# Editing a minibinder against a DUF2007 domain-containing protein

A tryptophan on a helix of the target, with several binder side chains gathered around its broad ring, is the landmark of this site. The target is a DUF2007 domain-containing protein from a Bacteroidales bacterium, possibly just one domain of it, and the binder is a 94-residue minibinder.

Target sequence: MDENWQEVFSTSQPWQAEMAKQILEENGIAAVVVNRKDSSYLFGEINVYTELTHADQAKELLKELKG

Starting binder sequence: SMPYKKEVERVREEGKKAKSKKEMWWLVYDAFEAIALLKIEEDEEEEEKERKELKKLRKEMIEVVKNIAKKLKEEQGMSEKSARAIYDDLEIYN

Predicted starting complex, target first:
Amino acid sequence: MDENWQEVFSTSQPWQAEMAKQILEENGIAAVVVNRKDSSYLFGEINVYTELTHADQAKELLKELKG
Amino acid sequence: SMPYKKEVERVREEGKKAKSKKEMWWLVYDAFEAIALLKIEEDEEEEEKERKELKKLRKEMIEVVKNIAKKLKEEQGMSEKSARAIYDDLEIYN
């Protein structure tokens, strides 16, 4: 019941958040995208979260996207 | 607008040469950063001649991103849904 979600990816660009989510889901990791950008594209962040138990795996899968 | 002109040319040329998904991904990222900054400067610019030049560069970079997205689909197996995410984001700035 207790949900411990950890941010595993952060971006200012919505396309990156969508691609990160798709990569995680293809690998069986549930992902939640929290979009905090307002109507101005430059303000706020889009964050991708996974359950804490999958966070290290998620970060590894996404590291090629972050460089 | 000189730094942006150089950035558009860099992304265009590196996009033509790029062979890996990672290279193209980072070029698209850089391009979106430039497009966003160009839009802000365009909206704040009071001189019409310079504003039109900033708009031209923004439109040029948008086209460069579309070309890179096409390569990602054709050469790197990017799905149509993933490519749509890029195109949808470009429409914010079009």
């Amino acid at each position: 019941m207790d949900e411990n979600w950890q941010e595993v990816f952060s971006t200012s660009q919505p396309w990156q958040a969508e691609m990160a989510k798709q990569i995680l889901e293809e690998n069986g990791i549930a992902a939640v995208v929290v979009n905090r950008k307002d109507s101005s594209y430059l303000f706020g962040e889009i964050n991708v979260y996974t359950e804490l138990t999958h966070a290290d795996q998620a970060k590894e899968l996404l590291k090629e996207l972050k460089g | 607008s000189m730094p942006y002109k150089k950035e558009v040319e860099r992304v265009r040329e590196e996009g033509k040469k790029a062979k890996s998904k990672k290279e193209m991904w980072w070029l698209v990222y850089d391009a979106f950063e430039a497009i966003a900054l160009l839009k802000i400067e365009e909206d704040e610019e009071e001189e019409e001649k310079e504003r039109k030049e900033l708009k031209k560069l923004r439109k040029e970079m948008i086209e460069v991103v579309k070309n890179i997205a096409k390569k990602l689909k054709e050469e790197q197996g990017m799905s149509e849904k993933s490519a749509r995410a890029i195109y949808d984001d470009l429409e914010i700035y079009n």

The binder meets the target mainly through its second and fourth helices, where Trp25, Val28, Phe32, Ala85, Ile86 and Asp89 all touch that tryptophan, target Trp15. Every structure and binding effect here is a computed estimate, and none has been measured. Each variant makes one edit to the reference, meaning the best design so far, which at first is the starting binder.

## 1. Glu33 to Lys

With binder Glu33 changed to Lys, the predicted interface is plausibly as stable as before. The glutamate hydrogen bonds to target Gln13, whereas the lysine finds no lasting partner. The binder also shifts, giving up contacts at its Trp25 and adding others at its Trp26 and Tyr29. The hydrogen bond appears dispensable, or the new packing offsets its loss. The reference is unchanged.

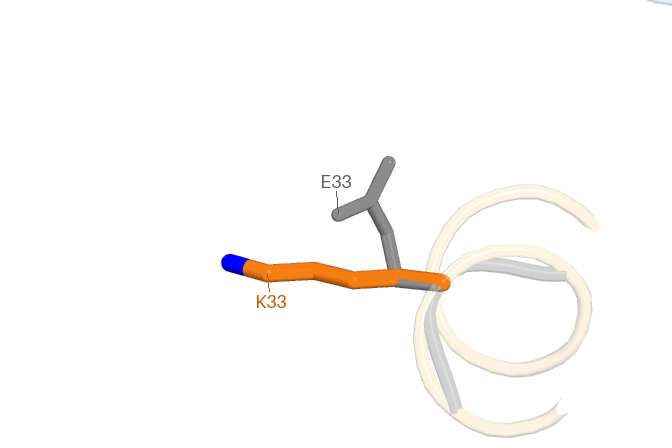
Glu33 to Lys, with the old binder laid onto the new pose, the old side chain gray and the new one orange; target residues, blue in close-ups, are too distant to appear here. Throughout, dashed lines are the polar contacts of just the one model drawn; the text follows the consensus of the predictions, so the two can differ.

## 2. Trp25 to Leu

Judged against the reference, binder Trp25 to Leu confers greatly improved predicted binding. The tryptophan lies against target Trp15, Gln16, Met19 and Leu65; the leucine keeps Trp15 and Met19 and adds target Glu64. Around it, binder Lys21 forms a salt bridge with Glu64, binder Trp26 hydrogen bonds to the Glu64 backbone, and binder Tyr29 reaches target Lys66, although binder Met78 leaves Met19.

A smaller side chain probably lets the helix settle against this stretch of the target while still covering the nonpolar patch. This variant becomes the reference.

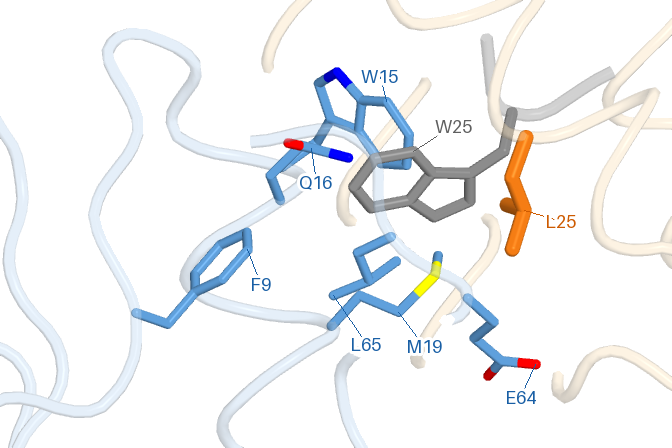
Trp25 to Leu, among target residues including Trp15, Met19, Glu64 and Leu65.

## 3. Tyr29 to Ser

Binder Tyr29 to Ser is predicted to improve binding. The tyrosine rests on target Gln13, Gln16 and Lys66. Serine retains the backbone hydrogen bond to Gln13 and the Lys66 contact, and now hydrogen bonds to Gln16. A short hydroxyl side chain may suit these polar neighbours better than a bulky ring.

Elsewhere, binder Tyr93 meets target Tyr41, while hydrogen bonds are lost from binder Glu33 to target Gln13 and from the binder Ser82 backbone to target Gln22. Ser29 is carried forward with Leu25.

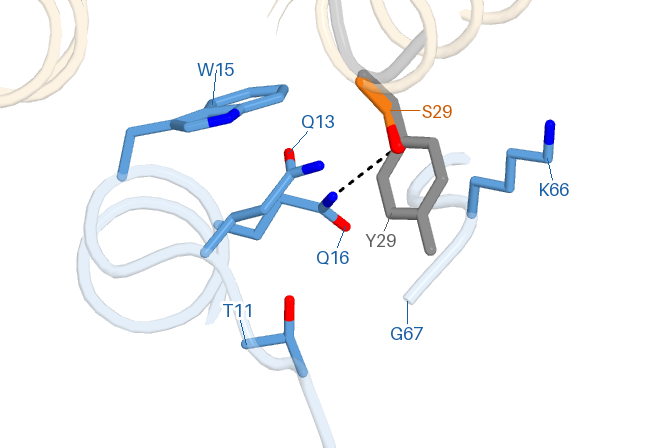
Tyr29 to Ser, with target Gln13, Trp15, Gln16 and Lys66 among the residues shown.

## 4. Ile40 to His

Relative to the reference, binder Ile40 to His does not appreciably alter the modelled association. Isoleucine touches the target loop residues Tyr41 and Leu42, while the more polar histidine makes no persistent contact. Binder Ile92 and Tyr93 also come away from Tyr41, and the binder Ser82 backbone regains its bond to target Gln22. This loop packing seems either modest in value or readily compensated. Ile40 stays.

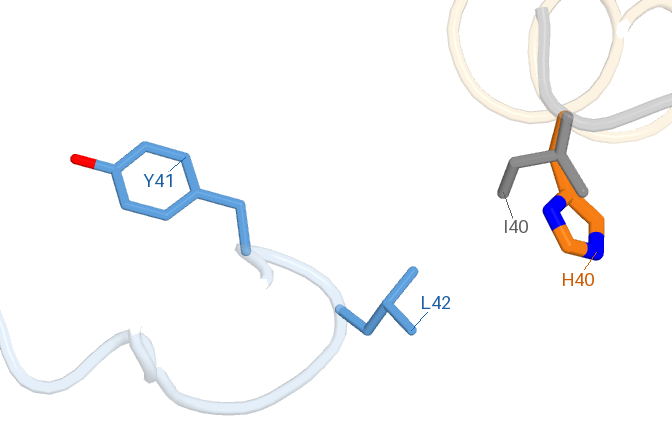
Ile40 to His, beside target Tyr41 and Leu42.

## 5. Lys81 to Phe

After binder Lys81 to Phe, the computed interface is plausibly less stable. Both side chains lean on target Gln22. Further off, binder Met78 returns to target Met19, and binder Ser29 loses its hydrogen bond to target Gln16. That loss may contribute, and a rigid nonpolar ring may suit this polar edge less well than a flexible lysine, but the local contacts do not settle the cause. The reference keeps Lys81.

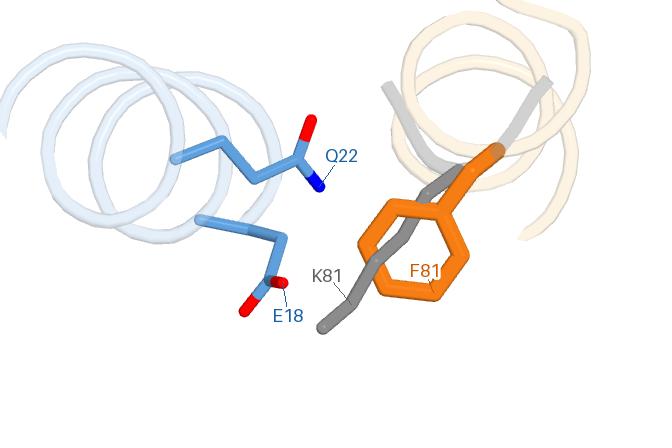
Lys81 to Phe, near target Glu18 and Gln22.

## 6. Tyr93 to Leu

Compared with the reference, binder Tyr93 to Leu confers improved binding in the prediction. Either residue contacts target Tyr41, so the visible difference lies nearby: binder Phe32 now touches Tyr41, and binder Ala36 touches both Tyr41 and target Leu42. A wholly nonpolar side chain here may help the target loop nestle against the binder's two helices. Leu93 joins Leu25 and Ser29 in the reference.

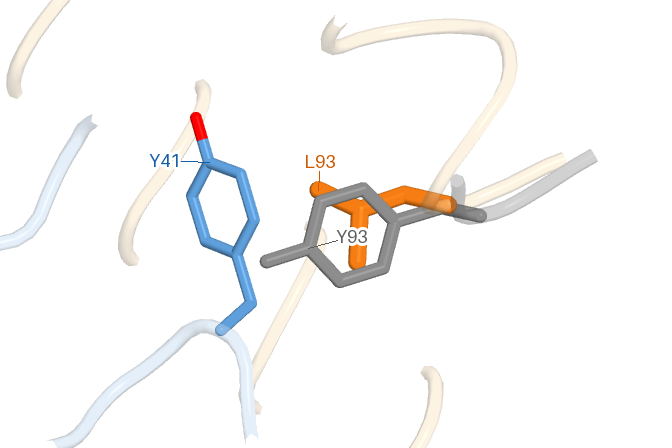
Tyr93 to Leu, next to target Tyr41.

## 7. Lys22 to Asp

Binder Lys22 to Asp sharply weakens predicted binding. The lysine lies along target Glu64, and the aspartate, still touching it, puts one negative charge beside another. Binder Lys21 loses its salt bridge and packing with Glu64, and binder Leu25 parts from it too.

Repulsion probably unsettles this whole cluster. New contacts from binder Ile40 to target Phe43 and from binder Met78 to target Met19 do not make up for it, and the edit is dropped.

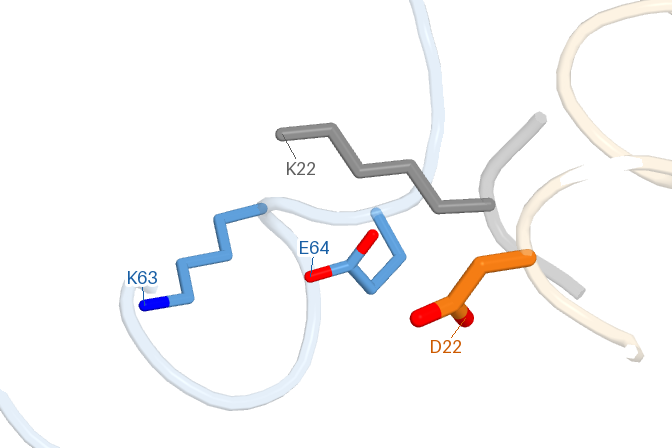
Lys22 to Asp, with target Lys63 and Glu64.

## 8. Lys21 to Arg

Against the reference, binder Lys21 to Arg leaves the expected association about the same. Arginine reproduces the lysine's packing and salt bridge with target Glu64, and the only addition is binder Met78 touching target Met19. The positive charge seems to matter more than the shape of the group carrying it. Lys21 is retained.

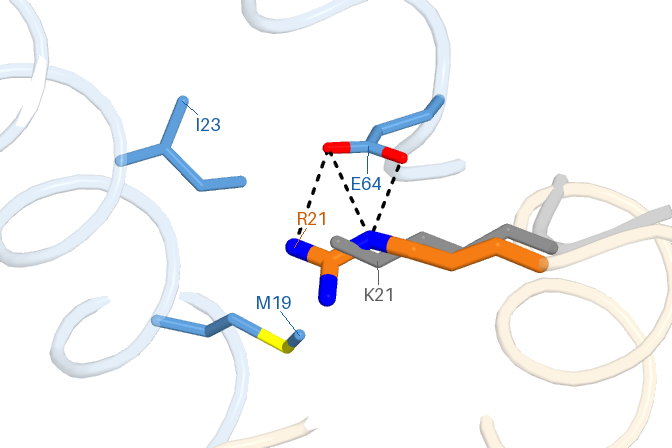
Lys21 to Arg, with target Met19, Ile23 and Glu64.

## 9. Leu25 to His

The modelled interface after binder Leu25 to His is plausibly as stable as before. Histidine preserves the contacts with target Trp15, Met19 and Glu64, adds target Leu65, and hydrogen bonds to both the side chain and backbone of Glu64. Meanwhile, binder Lys21 loses its packing and salt bridge there.

One set of polar interactions apparently replaces another. Leucine and histidine are both smaller than tryptophan, which supports size as the main constraint at this position. The reference keeps Leu25.

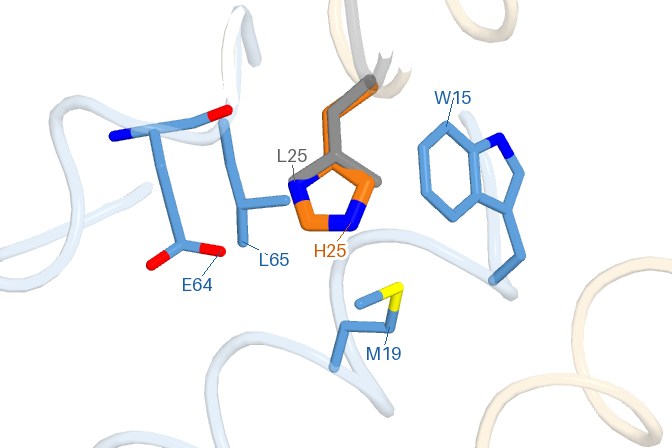
Leu25 to His, among target Trp15, Met19, Glu64 and Leu65.

## 10. Ala85 to Val

Judged against the reference, binder Ala85 to Val confers greatly diminished predicted binding. Alanine's methyl group fits against target Trp15 and Glu18, while valine touches target Pro14 and Glu18 in a shifted pose. Binder Lys21 and Lys22 both leave target Glu64, with Lys21 moving to target Gln22 and Glu26.

There seems to be no room for a branched side chain beside Trp15, so two extra carbons displace the binder and disturb contacts on its other helix. Ala85 stays.

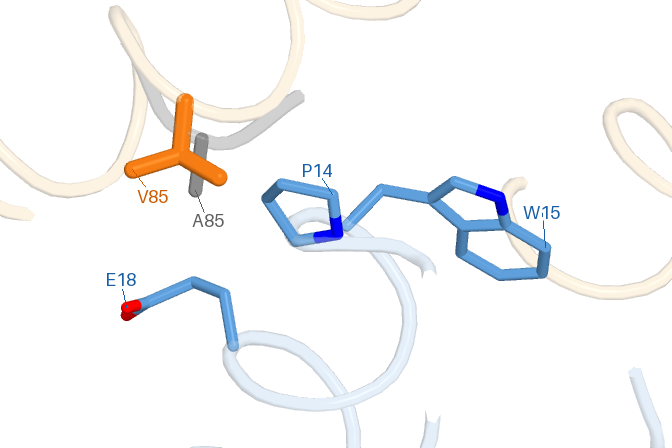
Ala85 to Val, with the old binder laid onto the new pose, near target Pro14, Trp15 and Glu18.

## 11. Asp89 to Ile

Binder Asp89 to Ile is predicted to weaken binding severely. The aspartate sits against target Pro14, Trp15 and Tyr41, hydrogen bonding to Tyr41 and to the Trp15 backbone. A carboxylate is well suited to the exposed backbone amides at the start of a helix, and an isoleucine side chain cannot make such bonds.

The variant cannot be placed reliably on the target, so this explanation rests on the old contacts alone. The edit is not kept.

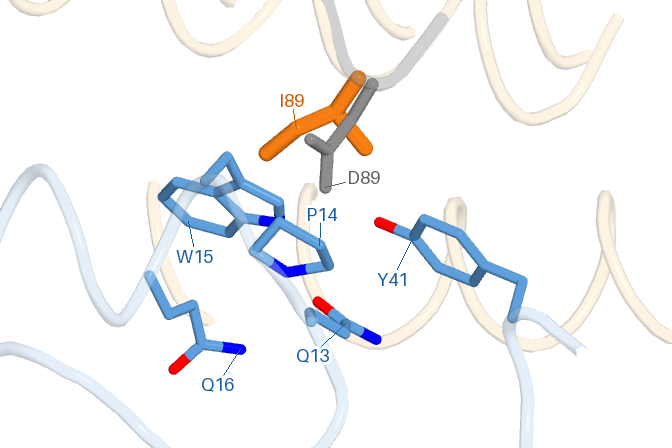
Asp89 to Ile, with the variant laid onto the earlier design's pose, beside target Gln13, Pro14, Trp15, Gln16 and Tyr41.

## 12. Trp26 to Asp

Relative to the reference, binder Trp26 to Asp weakens the computed association. The tryptophan covers target Leu65 and Lys66 and hydrogen bonds to the backbone of target Glu64. Aspartate keeps only the Lys66 contact, and binder Ser29 loses its hold on target Gln16 and Lys66. The indole probably offers this loop a combination of broad surface and hydrogen bond donor that a short acid lacks. Trp26 remains.

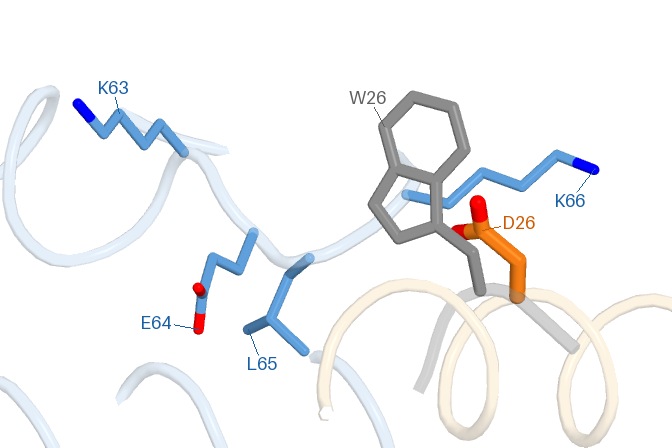
Trp26 to Asp, alongside target Lys63, Glu64, Leu65 and Lys66.

## 13. Leu93 to Phe

Following binder Leu93 to Phe, the predicted interface is plausibly no more or less stable. Phenylalanine touches target Tyr41 as leucine does, and the other contacts are unchanged. Because this ring is tolerated, the earlier tyrosine's drawback may have been its hydroxyl rather than its aromatic bulk. The reference keeps Leu93.

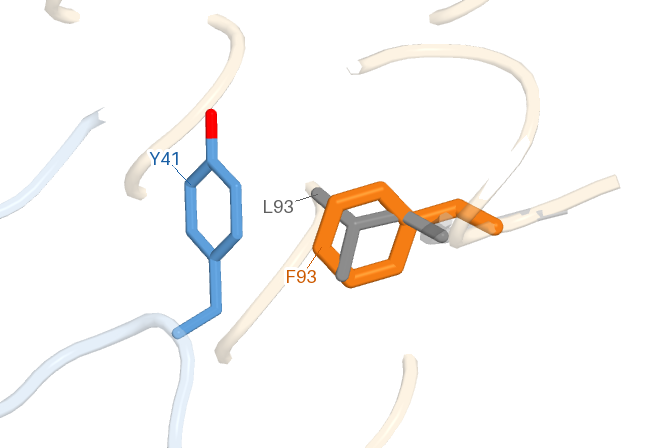
Leu93 to Phe, next to target Tyr41.

## 14. Glu33 to Asp

Compared with the reference, binder Glu33 to Asp confers no clear change in expected binding. Here the glutamate only grazes target Gln13 and Leu42, while the shorter aspartate hydrogen bonds to Gln13. Gaining this bond makes as little difference as losing it did with lysine, which suggests that it is worth little, perhaps because water competes for it. Glu33 stays.

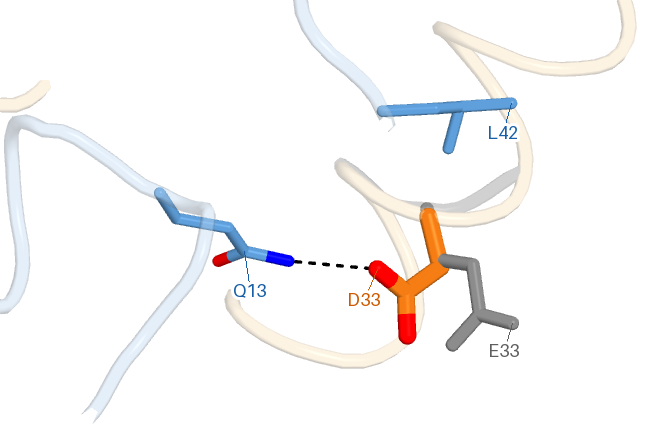
Glu33 to Asp, with target Gln13 and Leu42.

## 15. Asp30 to Thr

Binder Asp30 to Thr weakens modelled binding. The aspartate forms a salt bridge with target Lys66, and the neutral threonine has no stable target contact. At target Glu64, packing from binder Lys21 and Leu25 disappears along with the hydrogen bond from binder Trp26, although binder Ser82 picks up target Met19. The salt bridge probably helps hold this loop in place for its other partners. The edit is set aside.

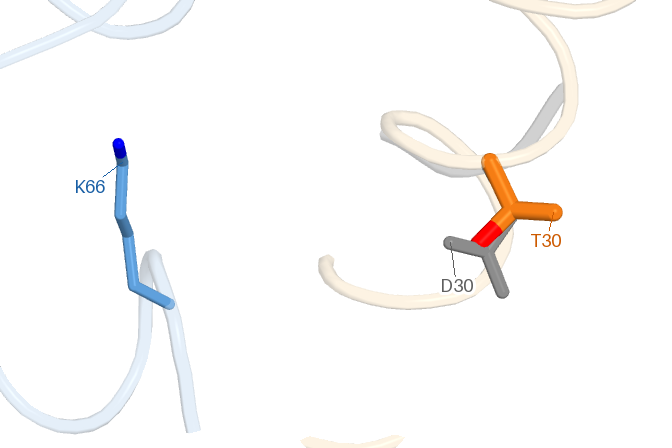
Asp30 to Thr, near target Lys66.

## 16. Leu37 to Lys

Relative to the reference, binder Leu37 to Lys does not noticeably alter the predicted association. Leucine touches target Leu42, but lysine settles on nothing. Binder Phe32 moves from target Tyr41 to Gln13, and binder Ala36 leaves Tyr41 and Leu42, while binder Ile40 gains target Phe43 and binder Ser82 gains target Met19. As at binder position 40, packing near this loop seems able to rearrange at little cost. Leu37 is retained.

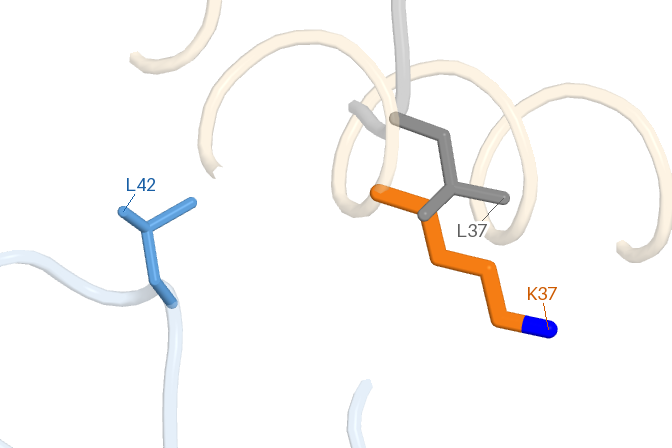
Leu37 to Lys, beside target Leu42.

## The final design

The best design overall carries Trp25 to Leu, Tyr29 to Ser and Tyr93 to Leu. It is predicted to bind far better than the start, and its interface is modelled with confidence.

Final binder sequence: SMPYKKEVERVREEGKKAKSKKEMLWLVSDAFEAIALLKIEEDEEEEEKERKELKKLRKEMIEVVKNIAKKLKEEQGMSEKSARAIYDDLEILN

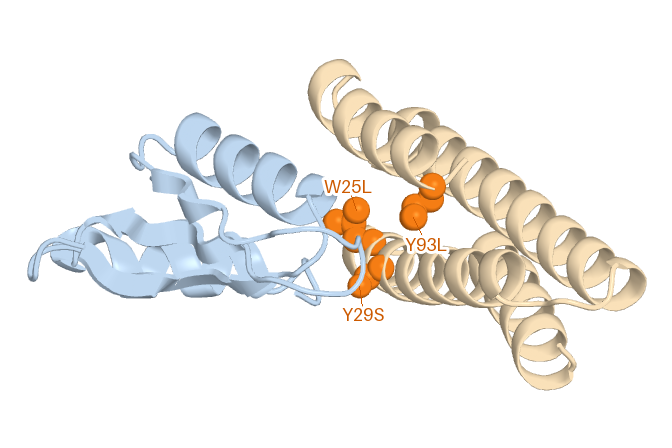
The whole final complex, with the target pale blue, the binder pale orange, and the edited side chains Leu25, Ser29 and Leu93 as orange spheres.

## What this target wants from a binder

The predictions favor a snug, mostly nonpolar surround for target Trp15 and Met19, supplied by binder Leu25, Val28, Phe32, Ala85 and Ile86. Position 25 does best with a medium side chain, leucine or histidine, and position 85 with a very small one. Beside this core, they favor binder Asp89 bonding to the target's Trp15 backbone and Tyr41, and a small polar binder Ser29 facing target Gln16.

Along the target's terminal loop, they favor matched charges: binder positions 21 and 22 positive near target Glu64, and binder position 30 negative near target Lys66, with binder Trp26 lying between. Leucine or phenylalanine at binder position 93 suits target Tyr41, while binder positions 33, 37 and 40 tolerate the substitutions tried.

On the binder, the predictions argue most strongly against tryptophan at 25, an acid at 22, added bulk at 85 and a nonpolar replacement for Asp89. They also disfavor tyrosine at 29 or 93, phenylalanine at 81, and giving up the ring at 26 or the charge at 30.